Minibinder variants against a Eubacteriales diphosphokinase

The starting design is an 82-residue, mostly helical minibinder that lays a strand alongside the C-terminal strand of its target, 2-amino-4-hydroxy-6-hydroxymethyldihydropteridine diphosphokinase from Eubacteriales. All structures and outcomes here are model predictions, untested by experiment.

Target sequence: MKAEEAYIALGSNIGNRFENIQNAIKAISMIENTTVIKLSKIYETDPVGYVEQDKFLNMVVKIKTGLDPWALLERLQNIEIMLKRERTIRWGPRTIDLDILTYDDLVLNHPKLTIPHPEMLKRAFVLIPLRDIDPNIKFNGIGIDDYIKNCSDRHTVVLYKAFI

Starting binder sequence: QNKGGIYVFVDKELWEELKEILKEYGITEEELHEELLEVIEEQPENIKKEVAKNDESDELKELIKEILKKVVEKLKKKKAAQ

Here is the predicted structure of the unmutated complex.
Amino acid sequence: MKAEEAYIALGSNIGNRFENIQNAIKAISMIENTTVIKLSKIYETDPVGYVEQDKFLNMVVKIKTGLDPWALLERLQNIEIMLKRERTIRWGPRTIDLDILTYDDLVLNHPKLTIPHPEMLKRAFVLIPLRDIDPNIKFNGIGIDDYIKNCSDRHTVVLYKAFI
Amino acid sequence: QNKGGIYVFVDKELWEELKEILKEYGITEEELHEELLEVIEEQPENIKKEVAKNDESDELKELIKEILKKVVEKLKKKKAAQ
């Protein structure tokens, strides 16, 4: 059976953001029939220009998965819930955000799941990490560098950590 | 197999230094990663456990720097022999 490829965005702005990202990568790697095959660098970004809000750590991972997009969504949502409990004793803000960016060439328009992710082309904090792992990716025939230069947030995205 | 292994995170400053070395010696990120795995496998088990923690402690940061020095020196030697 063919495994499908997907890009997943990870974001965290609460608690130990780096630890949250690492726990999320590990949890994603433990999803059945799923392998993390590439990691982007981790970037720090301003949330909205308010200094008093914590900055995000953002990254993108590439996975190979045998799960369909709905099963994958369910697993990612379960990870968000699981990590929220580890970092927060009671209900509260999210410890980690996990979003499906793409799933092979699938176009899906559903209120609960839109693929490609509807906001990704406007967000440098998604596109810059995505470029790390797929520098030649195109959307609507347009290369990722062109989308990045038109993002209003591109100058707020700063390298935080690389991996080797 | 992309199941490999150990990922080592480095802060921005160390990464920028590594990038300049990689460029200077024509070392690819793939070569760096492969040599890193080899050097880590050569370490005692207690060191391997510390590397696997992947936390932000000063102790791990210094350990990673030491390991990367070994990796870079091995790769420089390999490139000089070409």
């Amino acid at each position: 059976m063919k495994a499908e490829e997907a890009y997943i965005a990870l974001g965290s702005n609460i608690g130990n953001r780096f630890e949250n990202i690492q726990n999320a990568i590990k949890a994603i790697s433990m999803i059945e029939n799923t392998t993390v095959i590439k990691l982007s660098k981790i970037y720090e970004t301003d949330p909205v220009g308010y200094v008093e809000q914590d900055k995000f750590l953002n990254m993108v991972v590439k996975i190979k998965t045998g799960l369909d997009p709905w099963a994958l969504l369910e697993r990612l949502q379960n990870i968000e819930i699981m990590l929220k409990r580890e970092r927060t004793i009671r209900w509260g803000p999210r410890t980690i955000d996990l979003d499906i960016l793409t799933y092979d060439d699938l176009v899906l328009n559903h209120p609960k799941l839109t693929i490609p992710h509807p906001e990704m082309l406007k967000r440098a904090f998604v596109l810059i990490p995505l470029r790390d792992i797929d520098p030649n990716i195109k959307f609507n025939g347009i290369g990722i560098d062109d989308y990045i230069k038109n993002c209003s947030d591109r100058h707020t995205v700063v390298l935080y950590k690389a991996f080797i | 197999q992309n199941k490999g292994g150990i990922y080592v995170f480095v802060d921005k400053e160390l990464w920028e230094e590594l990038k300049e070395i990689l460029k200077e010696y024509g070392i690819t990120e793939e070569e760096l990663h492969e040599e890193l795995l080899e050097v880590i496998e050569e370490q005692p088990e207690n060191i391997k456990k510390e590397v696997a923690k992947n936390d932000e402690s000063d102790e791990l940061k210094e350990l990673i720097k030491e390991i990367l020095k070994k990796v870079v020196e091995k790769l420089k030697k390999k490139k000089a022999a070409q």

Binder residues V8, V10 and K12 form backbone hydrogen bonds with target I164, A162 and Y160, respectively. The binder's F9 sits against target F18, I42, K161 and F163, while its L32, H33 and L36, on the second helix, gather around target I164. From a binder loop, N54 reaches target Q22 and E56 forms a salt bridge with target K161. Each variant is made from, and compared with, the best design so far, called the working design.

The first variant combines E16->I and H33->S, and the prediction is that binding stays about level. Binder E16, on the first helix, only grazes target L159, and isoleucine finds no lasting contact. Serine keeps little of the histidine's packing against target I164, which suggests that this packing is dispensable here. The starting design remains the working design.

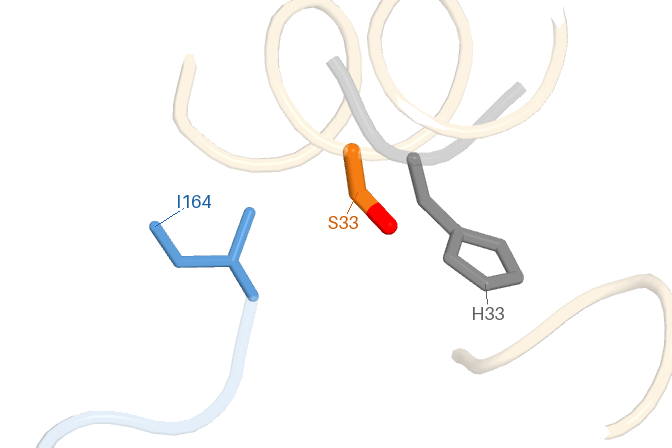
H33->S beside target I164, with the old side chain in gray, the new one in orange and the target in blue. In every panel, a dashed line is a polar contact in that particular model; only those that persist from model to model count as bonds in the text.

With V8->T and D11->Q, the binder is expected to bind much less tightly. Both lie on the binder strand, where V8 pairs with target I164 and D11 brushes target Y160 and K161. The variant cannot be placed reliably on the target. Threonine's hydroxyl may be unwelcome at a nonpolar site, but either replacement could be responsible.

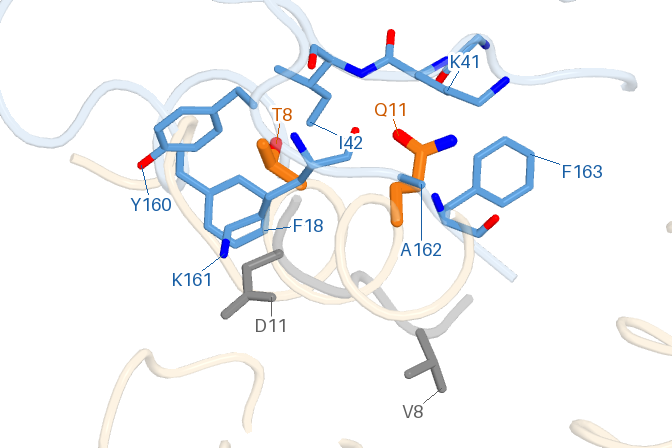
V8->T and D11->Q laid onto the earlier pose, near target I42 and Y160 to F163.

For V10->D with L36->F, computed binding shows a large loss relative to the working design. Binder V10 and L36 both rest against target I164, and no dependable binding arrangement emerges without them. Burying a charge beside the paired strands is probably costly, and phenylalanine may also crowd the site.

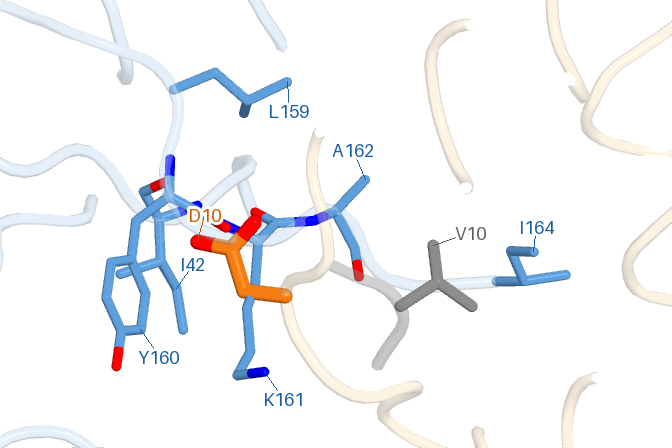
V10->D laid onto the earlier pose, near target L159, A162 and I164.

The variant with D11->F and L32->D falls far short of the working design in predicted binding. Its position on the target is uncertain. Binder D11 is peripheral, whereas L32 helps cover target I164, so a carboxylate in that hydrophobic cluster is a plausible cause, though the new ring at position 11 cannot be excluded.

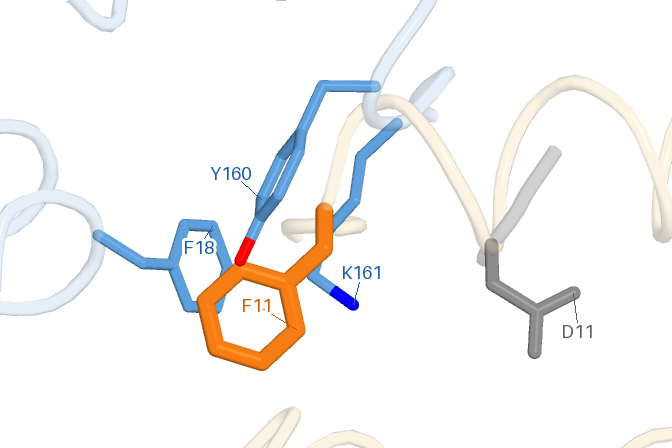
D11->F laid onto the earlier pose, near target F18, Y160 and K161.

For V8->I with K12->A, the prediction is that binding goes up. Both binder positions keep their backbone hydrogen bonds. Isoleucine, one carbon larger than valine, now packs against target I164, and alanine, at the start of the first helix, meets target L159. Binder F9 also gains contact with target A162. A closer nonpolar fit may explain the gain, and both replacements enter the working design.

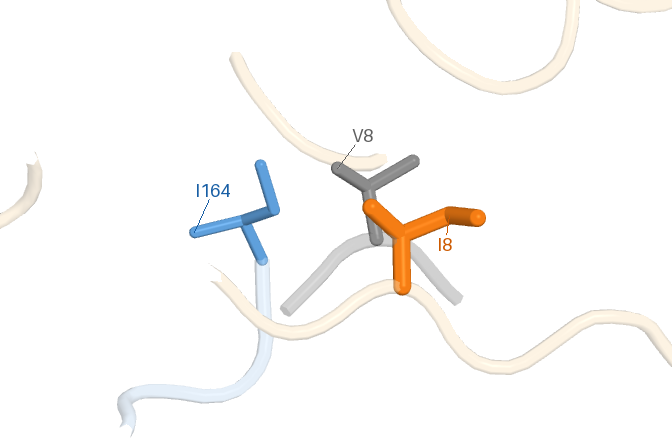
V8->I beside target I164.

With K53->P and E56->W, binding is expected to be far weaker. Binder K53 only skims target Q22, but E56 lies against target F18, hydrogen-bonds to Y160 and pairs its charge with K161. The variant has no reliable placement. Tryptophan cannot form that salt bridge, and proline may distort the binder's third helix.

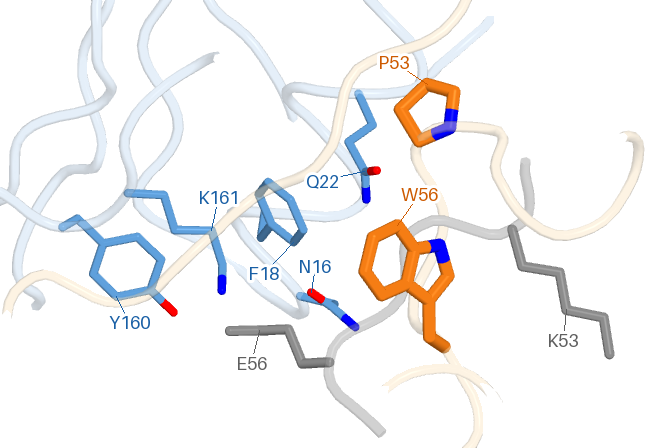
E56->W and K53->P laid onto the earlier pose, near target F18, Q22, Y160 and K161.

For N2->T with H33->W, modelled binding shows a loss against the working design. Binder N2 hardly reaches target T35, while threonine hydrogen-bonds to the backbone of target V36 and I37 and touches L39. In the working design, however, binder H33 contacts target F163 and I164 and hydrogen-bonds to the latter's backbone. Tryptophan keeps only the I164 packing, and binder I8 loses its own. These losses seem to outweigh the new contacts.

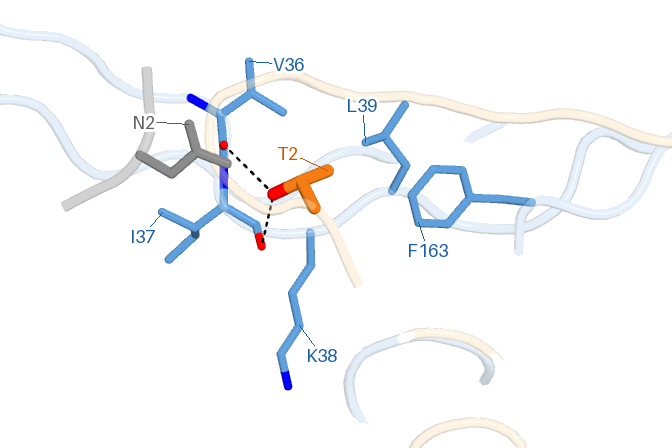
N2->T near target V36, I37 and L39, with the old binder laid onto the new pose.

The variant with V10->I and A12->I underperforms the working design in predicted binding. Binder I10 adds packing against target A162, but I12, though still touching target L159, loses the backbone bond to Y160. Binder H33 also loses its hydrogen bond to target I164. The added bulk may push the strands out of their close fit.

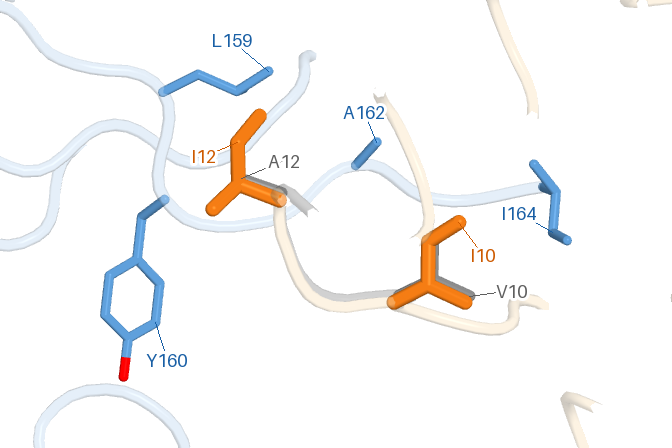
V10->I and A12->I beside target L159, Y160, A162 and I164.

For E29->K with N54->Q, the computed call is that binding rises. Binder E29, on the second helix, has no persistent target contact, whereas lysine can donate a hydrogen bond and reaches the backbone of target F163. Glutamine keeps the asparagine's hydrogen bonds to target Q22 but not its packing. The lysine bond is a likely contributor, although it is not tested alone. Both replacements are carried forward.

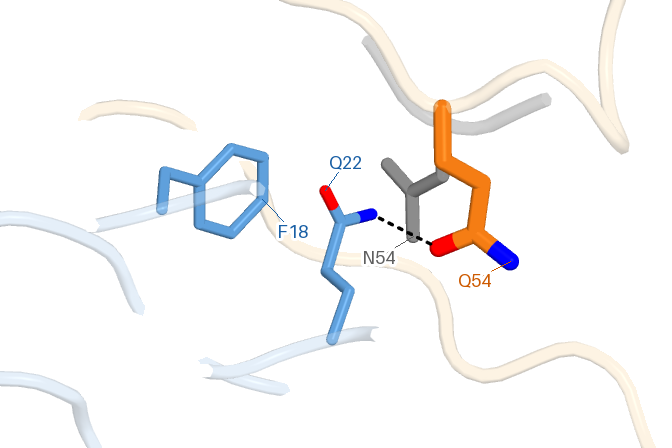
N54->Q beside target F18 and Q22.

With F9->Y and E56->M, the binder is expected to bind far less tightly. Tyrosine stays against target F18, K161 and F163 but loses I42 and A162, perhaps because its hydroxyl shifts the ring. Uncharged methionine retains none of the glutamate's contacts, including the salt bridge to target K161. Either change could account for much of the drop.

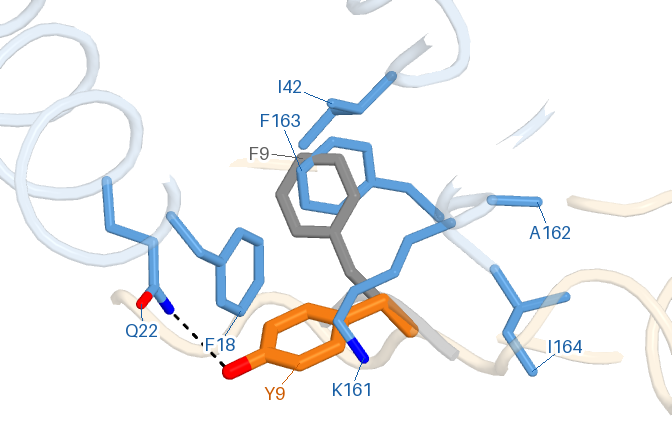
F9->Y among target F18, I42, K161, A162 and F163.

For F9->I with Q54->I, the predicted result is a loss of binding relative to the working design. Binder I9 also misses target I42 and A162, suggesting that it fills the site less well than a phenyl ring. Binder I54 touches target Q22 without hydrogen-bonding to it, and the bond from binder K29 to target F163 disappears.

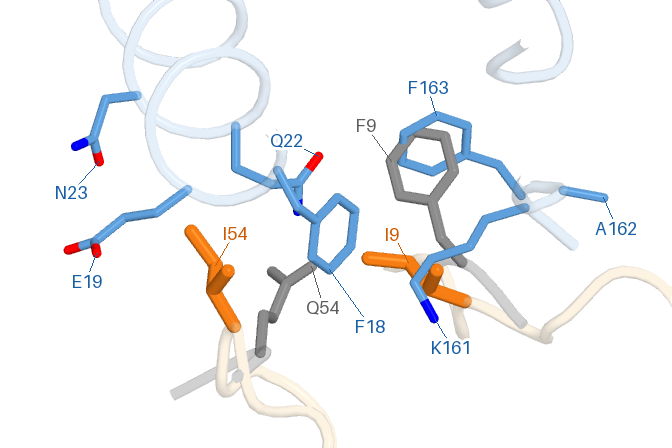
F9->I and Q54->I near target F18, Q22, K161 and F163.

The variant with E20->K and H33->R outperforms the working design in modelled binding. Binder position 20, on the first helix, makes no steady contact before or after. Arginine keeps the histidine's packing and hydrogen bond with target I164 but leaves F163, and binder I8 stops packing against I164. The contacts do not explain the gain, though positive charge may suit the end of the target chain. Both replacements are kept.

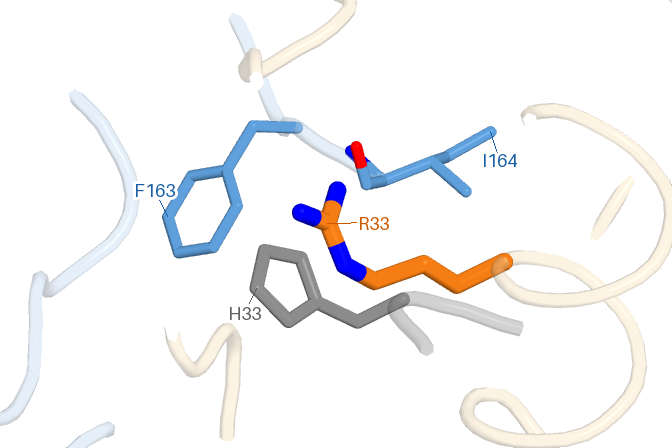
H33->R beside target F163 and I164.

For Q1->Y with A12->M, the prediction is that binding drops sharply. Binder Q1 hydrogen-bonds to the backbone of target L39, while tyrosine finds no stable partner. Methionine touches target L159 but, like isoleucine earlier, gives up the backbone bond to Y160. A larger hydrophobic side chain may hold this end of the pairing open.

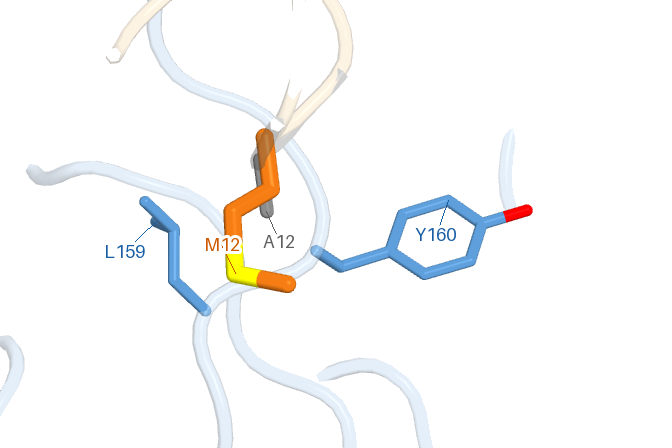
A12->M beside target L159 and Y160.

With Q1->W and V10->E, much weaker binding is expected, and no trustworthy bound arrangement is found. The binder loses the glutamine that bonds to target L39 and the valine that lies against target A162. As with aspartate, negative charge at binder position 10 is the likelier problem, although neither acid is tried alone.

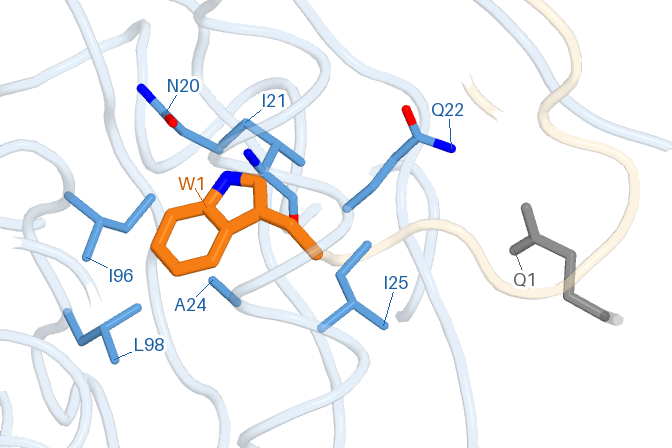
Q1->W laid onto the earlier pose, near target I21, Q22 and I25.

For L32->W with R33->K, computed binding shows a large loss against the working design. Tryptophan keeps the leucine's contact with target I164 and adds a hydrogen bond to its backbone. Lysine, however, loses the arginine's bond and scarcely reaches target F163 and I164, and binder K29 no longer bonds to F163. The big ring may displace the second helix, or lysine may be a poor substitute for arginine.

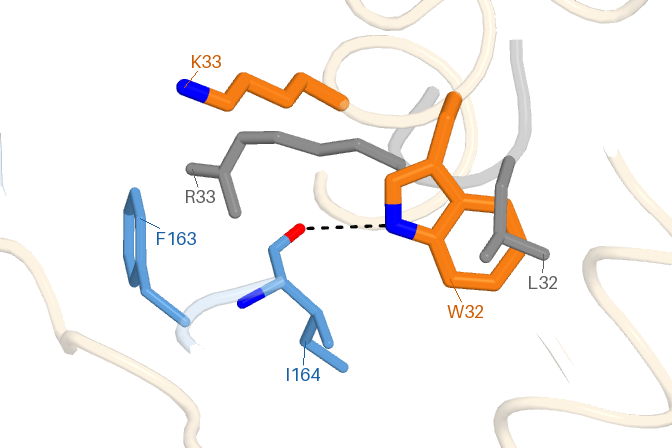
R33->K and L32->W beside target F163 and I164.

The variant with N2->V and A12->L trails the working design by a wide margin in predicted binding. Binder N2 now rests against target F163, a contact that valine does not keep. Leucine behaves like isoleucine and methionine at position 12, touching target L159 while losing the backbone bond to Y160, which strengthens the inference that this bond matters.

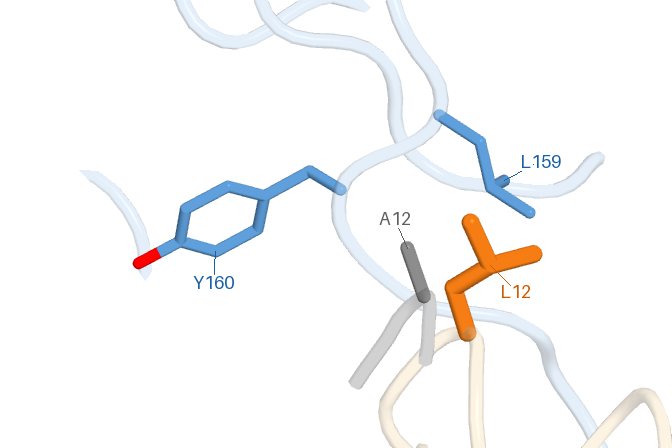
A12->L beside target L159 and Y160.

For K23->R with L60->N, the modelled call is that binding improves. These binder positions, on the first and fourth helices, have no lasting contact with the target before or after, and binder E56 loses some packing against target Y160. The contacts offer no explanation for the gain. Both replacements join the working design.

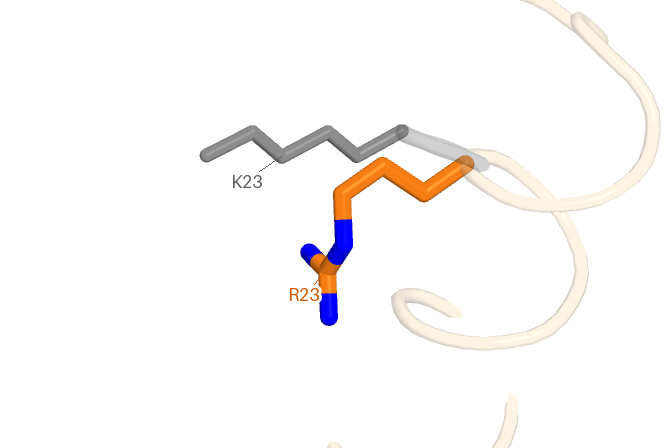
K23->R, with no target residue close enough to be drawn.

The best design overall carries V8->I, K12->A, E20->K, K23->R, E29->K, H33->R, N54->Q and L60->N. It is predicted to bind far better than the starting design, and its interface is modelled with confidence.

Final binder sequence: QNKGGIYIFVDAELWEELKKILREYGITKEELREELLEVIEEQPENIKKEVAKQDESDENKELIKEILKKVVEKLKKKKAAQ

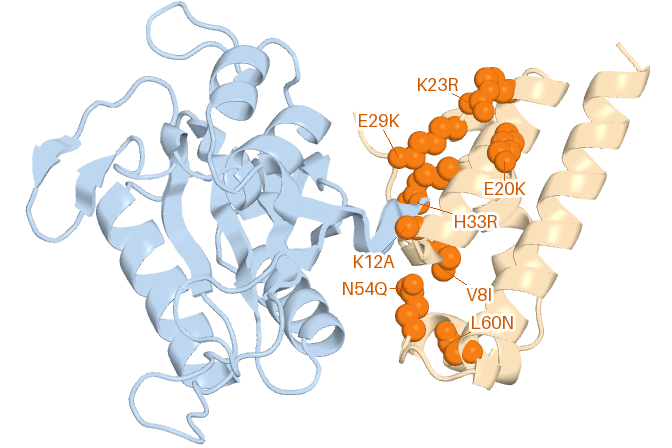
The final complex, with the target in pale blue, the binder in pale orange and the side chains that differ from the start as orange spheres.

The predictions favor a binder whose positions 8, 10 and 12 pair through their backbones with target I164, A162 and Y160. Because the replacements come in pairs, individual side-chain preferences are inferences. The binder strand does best with isoleucine at 8, valine at 10 and phenylalanine at 9, which spans target F18, I42, K161 and F163 while binder Y7 covers target L39 and F163. Alanine suits binder position 12. The original lysine also allows the bond to target Y160, so the apparent hazard there is hydrophobic bulk rather than size alone.

Around target F163 and I164, the predictions favor leucines at binder positions 32 and 36, with K29 and R33 as long, positively charged donors to the target backbone. They also favor keeping binder E56 opposite target K161 and Y160. The binder changes to avoid are acids at 10 or 32, large hydrophobic residues at 12, tyrosine or isoleucine at 9, tryptophan at 32 or 33, and hydrophobic replacements for the glutamate at 56.